# Shaping an antibody Fv against a pyridoxamine 5'-phosphate oxidase family protein

The target is a pyridoxamine 5'-phosphate oxidase family protein from Erysipelothrix, or possibly one domain of it.

Target sequence: MFEWVTGNAELEIVTLSDRSLTLNQNAMVHFVDSQFVLVGFSDDGKVGIKPVTKRDLELNAYPKQNLHKISIGKGYAKINNRALCDLIASKINKPLDGQKVIAEYDDHQHTLVFDLDAINTKGVIG

Starting Fv: VH: QVQLVQSGAEVKKPGASVKVSCKASGYTYKNVFMHWVRQAPGQGLEWMGYILISKGKPKYNEKFRGKATMTSDTSASTAYMELSSLRSDDTAVYYCARNLPNGPKDTYWGQGTTVTVSS VL: DIVMTQSPSTLSASVGDRVTITCKASQDIDKRLAWYQQKPGKAPKLLISDASTLQSGVPSRFSGSGSGTEFTLTISSLQPDDFATYFCQQDEELPLTFGQGTKLEIK

All structures and binding outcomes here come from computation, not from experiment.

## The light chain around K74 and Y76

Variant 1 makes the change L:D91K in the starting Fv, the first parent. (H: and L: mark the sequentially numbered heavy and light chains; target residues have no prefix.) L:D91, in CDR-L3, rests against K74, and their backbones share a hydrogen bond. The variant underperforms the parent in silico by a wide margin. It cannot be placed reliably on the target, and a likely reason is repulsion, since a positive charge replaces a negative one beside a lysine.

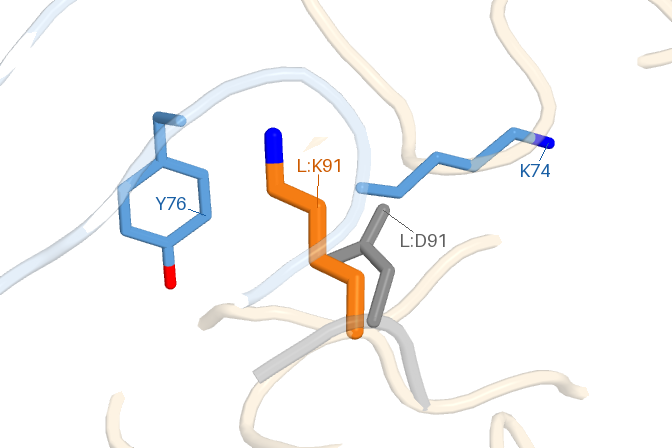
L:D91K is overlaid on the parent's pose near K74 and Y76, with the old side chain gray, the new one orange and target residues blue. In every panel, a dashed line is a polar contact in that particular model; the text counts only contacts that most of the models share.

Variant 2 combines H:Y29M + L:E92I. In the parent, H:Y29 of CDR-H1 lies against V5 and A9, while the L:E92 side chain hydrogen-bonds to Y76. In silico the two designs perform about equally, so the parent stays. H:M29 finds no lasting contact, and L:I92 bonds to Y76 through its backbone. Neither original side chain seems essential, although the two changes could offset each other.

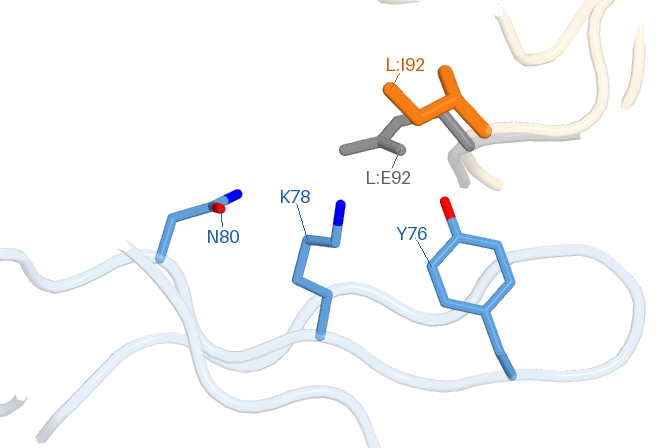
L:E92I is shown with target residues Y76, K78 and N80.

Variant 3, H:Y29I + L:D91Y, replaces the tyrosine touching V5 and A9 and the aspartate touching K74. It underperforms severely in silico, and no dependable model of the complex emerges. Because H:Y29 was replaced at little apparent cost in variant 2, suspicion falls on the bulky ring next to K74, though the pairing leaves this unproven.

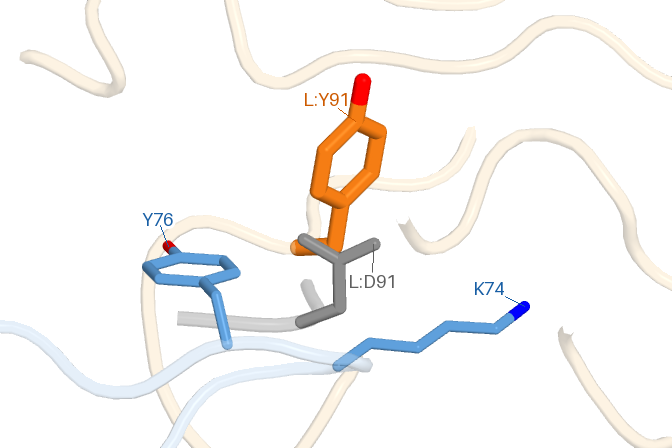
L:D91Y appears beside target residues K74 and Y76.

Variant 4 carries L:R32Q in CDR-L1. The parent's arginine lies against Y76 and hydrogen-bonds both to that residue and to the K74 backbone. The result plainly underperforms in silico. The glutamine's contacts are uncertain, but a shorter side chain without the flat guanidinium group may cover the tyrosine ring less well.

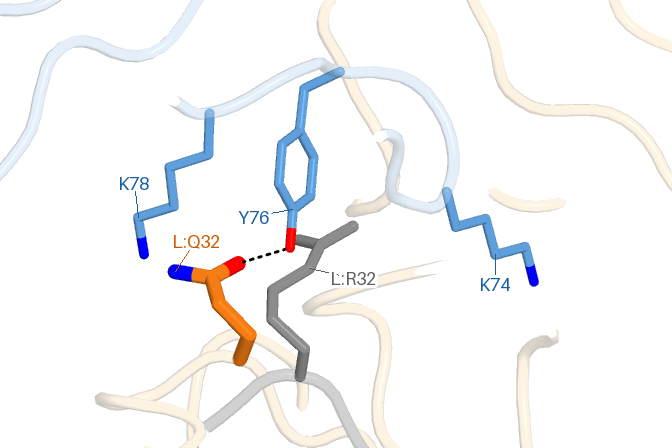
L:R32Q is drawn with target residues K74, Y76 and K78.

## The heavy chain near the target's N-terminus and helices

Variant 5 introduces H:L100D in CDR-H3, where the leucine only grazes E3. It outperforms the starting Fv in silico and becomes the parent. H:D100 has no persistent partner, and the contacts of H:V2 with E3 and of H:Y27 and H:Y29 with V5 disappear. The contacts do not explain the gain, but they suggest that touching the target's N-terminal stretch is dispensable.

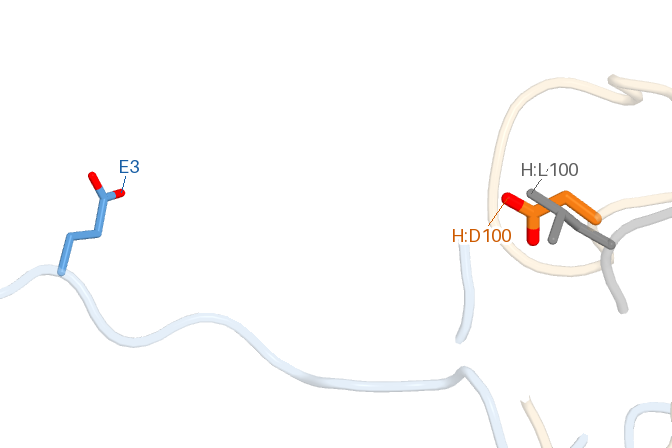
H:L100D is shown with target residue E3.

Variant 6 is H:F33L + L:E92V. H:F33 sits against Q25, M28, V29 and V32, a mostly helical, largely nonpolar patch. In this parent, L:E92 bonds to Y76 through both backbone and side chain and forms a salt bridge with K78. The pair underperforms heavily in silico, leaving the binding geometry unresolved. Leucine probably covers the patch less fully than an aromatic ring, but the loss of the glutamate's charge may also count.

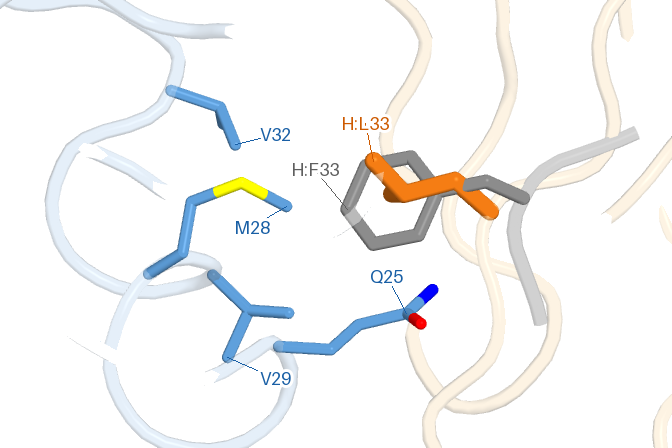
H:F33L appears with target residues Q25, M28, V29 and V32.

## CDR-L1 and CDR-L3 along the target's strands

Variant 7 joins L:R32I + L:E93Y. L:R32 now leans on Y76, close to the like charge of K78, and L:E93 just brushes I72 and G73. In silico, this variant greatly underperforms the parent. Its contacts cannot be assigned with confidence. Any relief of repulsion from K78 is evidently outweighed, perhaps by poorer packing on Y76 or by the added bulk of L:Y93.

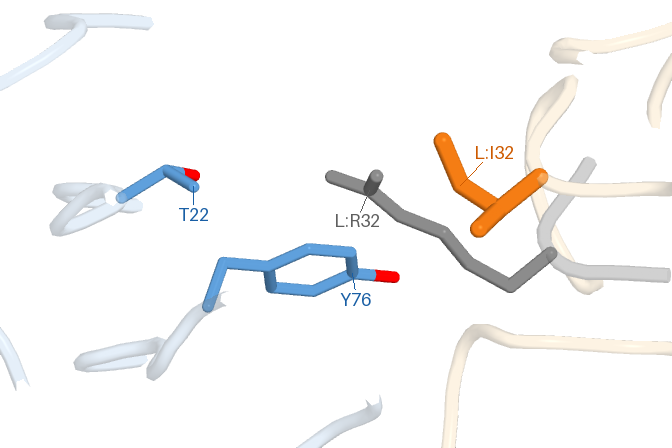
L:R32I is drawn with target residues T22 and Y76.

Variant 8, L:D91L + L:E92R, alters neighboring acidic residues, the first touching K74 and the second engaging Y76 and K78. It underperforms sharply in silico and yields no trustworthy bound structure. Electrostatics offers a plausible reading: the loop loses its polar group beside K74 and presents a positive charge to K78.

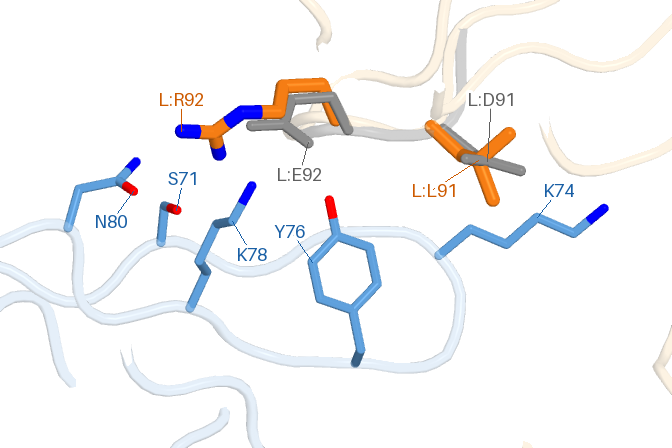
L:D91L + L:E92R is overlaid on the parent's pose with target residues S71, K74, Y76, K78 and N80.

Variant 9 pairs L:D28P + L:D91L. L:D28 has no regular contact with the target, whereas L:D91 meets K74 through packing and a backbone bond. This combination also underperforms by a large margin in silico, with no reliable placement. L:D91L is shared with variant 8, which suggests that a nonpolar side chain suits the surroundings of K74 poorly. Proline could also distort CDR-L1.

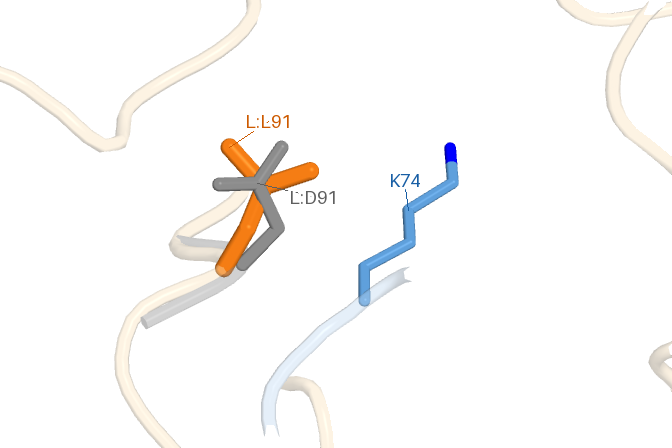
L:D91L is laid onto the parent's pose beside target residue K74.

Variant 10 makes L:D91Q + L:E92Y, again replacing the aspartate at K74 and the glutamate at Y76 and K78. It outperforms the parent in silico, and both changes are carried forward.

L:Q91 preserves the backbone bond and packing with K74. L:Y92 gives up the salt bridge but lies against K78, makes backbone hydrogen bonds to Y76 and K78, and reaches N80 with a side-chain hydrogen bond. Elsewhere, H:N102 loses contact with A9. A negative charge at L:91 is therefore not required. A polar side chain that is neither positive nor bulky would fit all the results there. The tyrosine's wider reach may supply the gain, but neither change is tested alone.

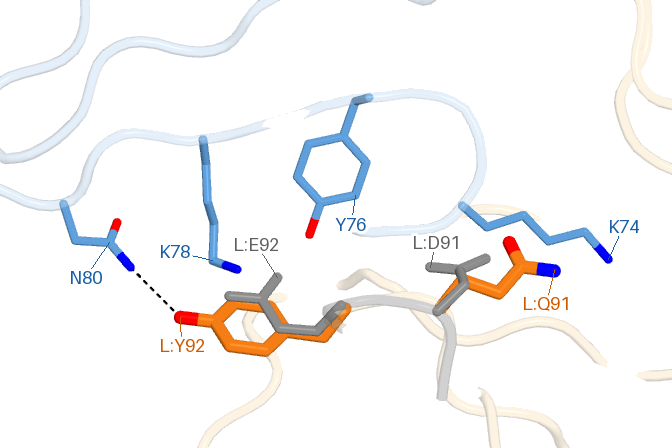
L:D91Q + L:E92Y is shown with target residues K74, Y76, K78 and N80.

## CDR-H3 and CDR-L1 near Q25, K74 and K78

Variant 11 carries H:P101N, replacing a CDR-H3 proline that rests on Q25. It underperforms the new parent drastically in silico. The modelled complex is too uncertain to show what asparagine does. Proline restricts its backbone, so it may hold the loop in a shape that fits the target, in addition to providing a contact.

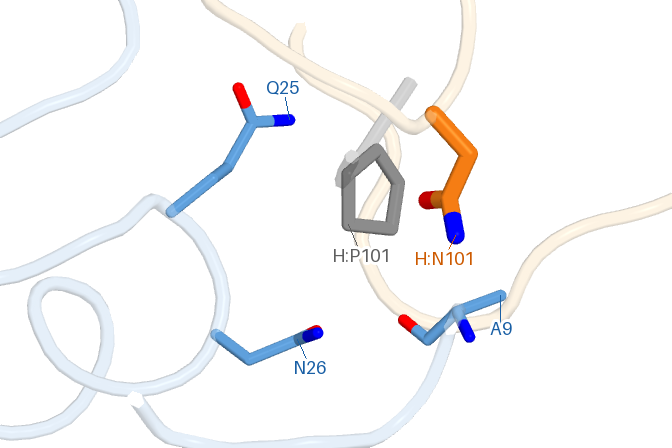
H:P101N is overlaid on the parent's pose with target residues A9, Q25 and N26.

Variant 12 is H:T107E + L:D30E, at positions where neither original residue touches the target consistently. In silico it outperforms the parent, which it then replaces. H:E107 forms a salt bridge with K74, and L:E30 forms one with K78. Glutamate is a methylene longer than aspartate, so L:D30E probably brings an existing charge within reach, while H:T107E supplies a new one. Their separate contributions are unknown.

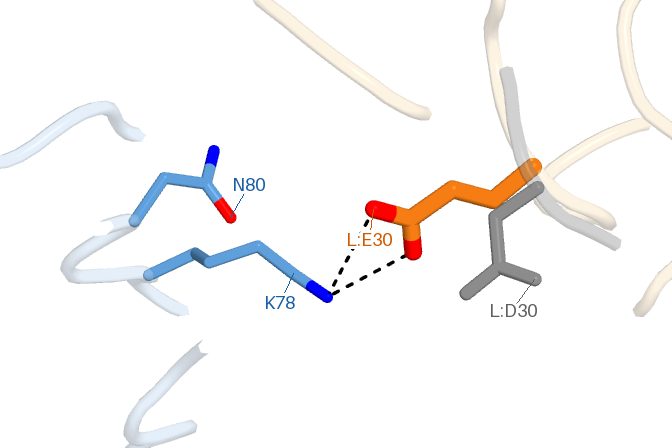
L:D30E appears with target residues K78 and N80.

Variant 13, L:E30N + L:R32L, changes the glutamate paired with K78 and the arginine lying on Y76. It strongly underperforms in silico. L:N30 scarcely reaches K78, L:L32 still contacts Y76, and H:N99 loses its backbone hydrogen bond to Q25. The missing salt bridge is a likely cause. However, every variant lacking L:R32 underperforms, so the arginine may offer something beyond simple packing.

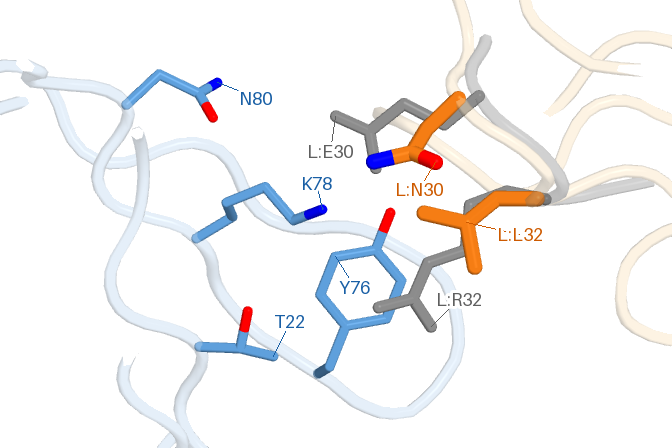
L:E30N + L:R32L is drawn with target residues T22, Y76, K78 and N80.

## CDR-H2 beside V29

Variant 14 combines H:Y50H + H:L52R. H:Y50 makes only glancing contact with M28, V32 and I72, and H:L52 sits against V29. The variant underperforms in silico, plainly though not drastically, and the parent is kept. H:H50 has no stable contact, while H:R52 still touches V29. More polar side chains may suit this nonpolar patch less well, though either change could be responsible.

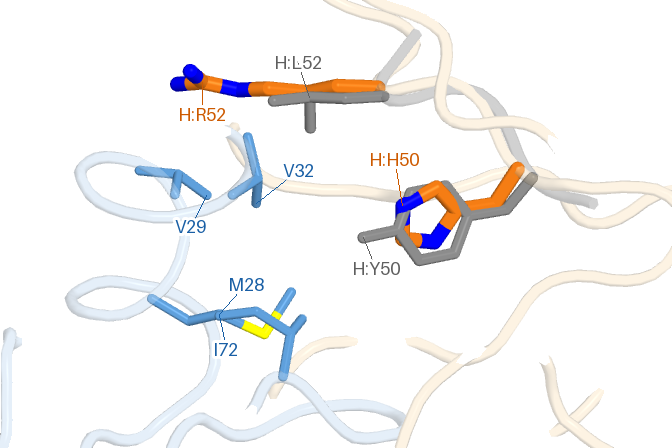
H:Y50H + H:L52R is shown with target residues M28, V29, V32 and I72.

## The whole interface

The best design is variant 12, which carries H:L100D + H:T107E + L:D30E + L:D91Q + L:E92Y. It far outperforms the starting Fv in silico, and its interface is predicted with confidence.

Final Fv: VH: QVQLVQSGAEVKKPGASVKVSCKASGYTYKNVFMHWVRQAPGQGLEWMGYILISKGKPKYNEKFRGKATMTSDTSASTAYMELSSLRSDDTAVYYCARNDPNGPKDEYWGQGTTVTVSS VL: DIVMTQSPSTLSASVGDRVTITCKASQDIEKRLAWYQQKPGKAPKLLISDASTLQSGVPSRFSGSGSGTEFTLTISSLQPDDFATYFCQQQYELPLTFGQGTKLEIK

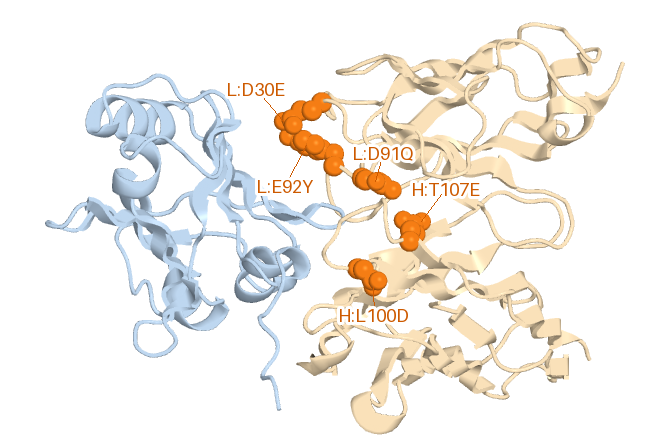
The whole final complex shows the target in pale blue and the binder in pale orange, with side chains that differ from the start as orange spheres.

The predictions favor a binder that surrounds K74 and follows the strands on either side of it. K74 takes a salt bridge from H:E107, a hydrogen bond from framework residue L:Y36, and packing from H:H35, H:N99 and L:L96. Position L:91 bonds to its backbone and accepts aspartate or glutamine, while L:L94 pairs backbones with I72. Further along, the preferred combination is arginine at L:32 against Y76, glutamate at L:30 reaching K78, and tyrosine at L:92 linking Y76 and N80.

On the helical side, the models favor nonpolar cover, with aromatic H:F33 across Q25, M28, V29 and V32 and aliphatic H:L52 on V29. Polar contacts border this patch: H:N31 with Q25 and N26, H:N99 with Q25, and H:K57 with D33. In CDR-H3, proline is preferred to asparagine at H:101, and aspartate to leucine at H:100.

Predicted binding suffers with lysine at L:91, glutamine at L:32 or asparagine at H:101. Paired changes also argue, less conclusively, against leucine or tyrosine at L:91, aliphatic residues at L:32, a positive charge at L:92, loss of the charge at L:30, and smaller or more polar side chains facing the patch around V29.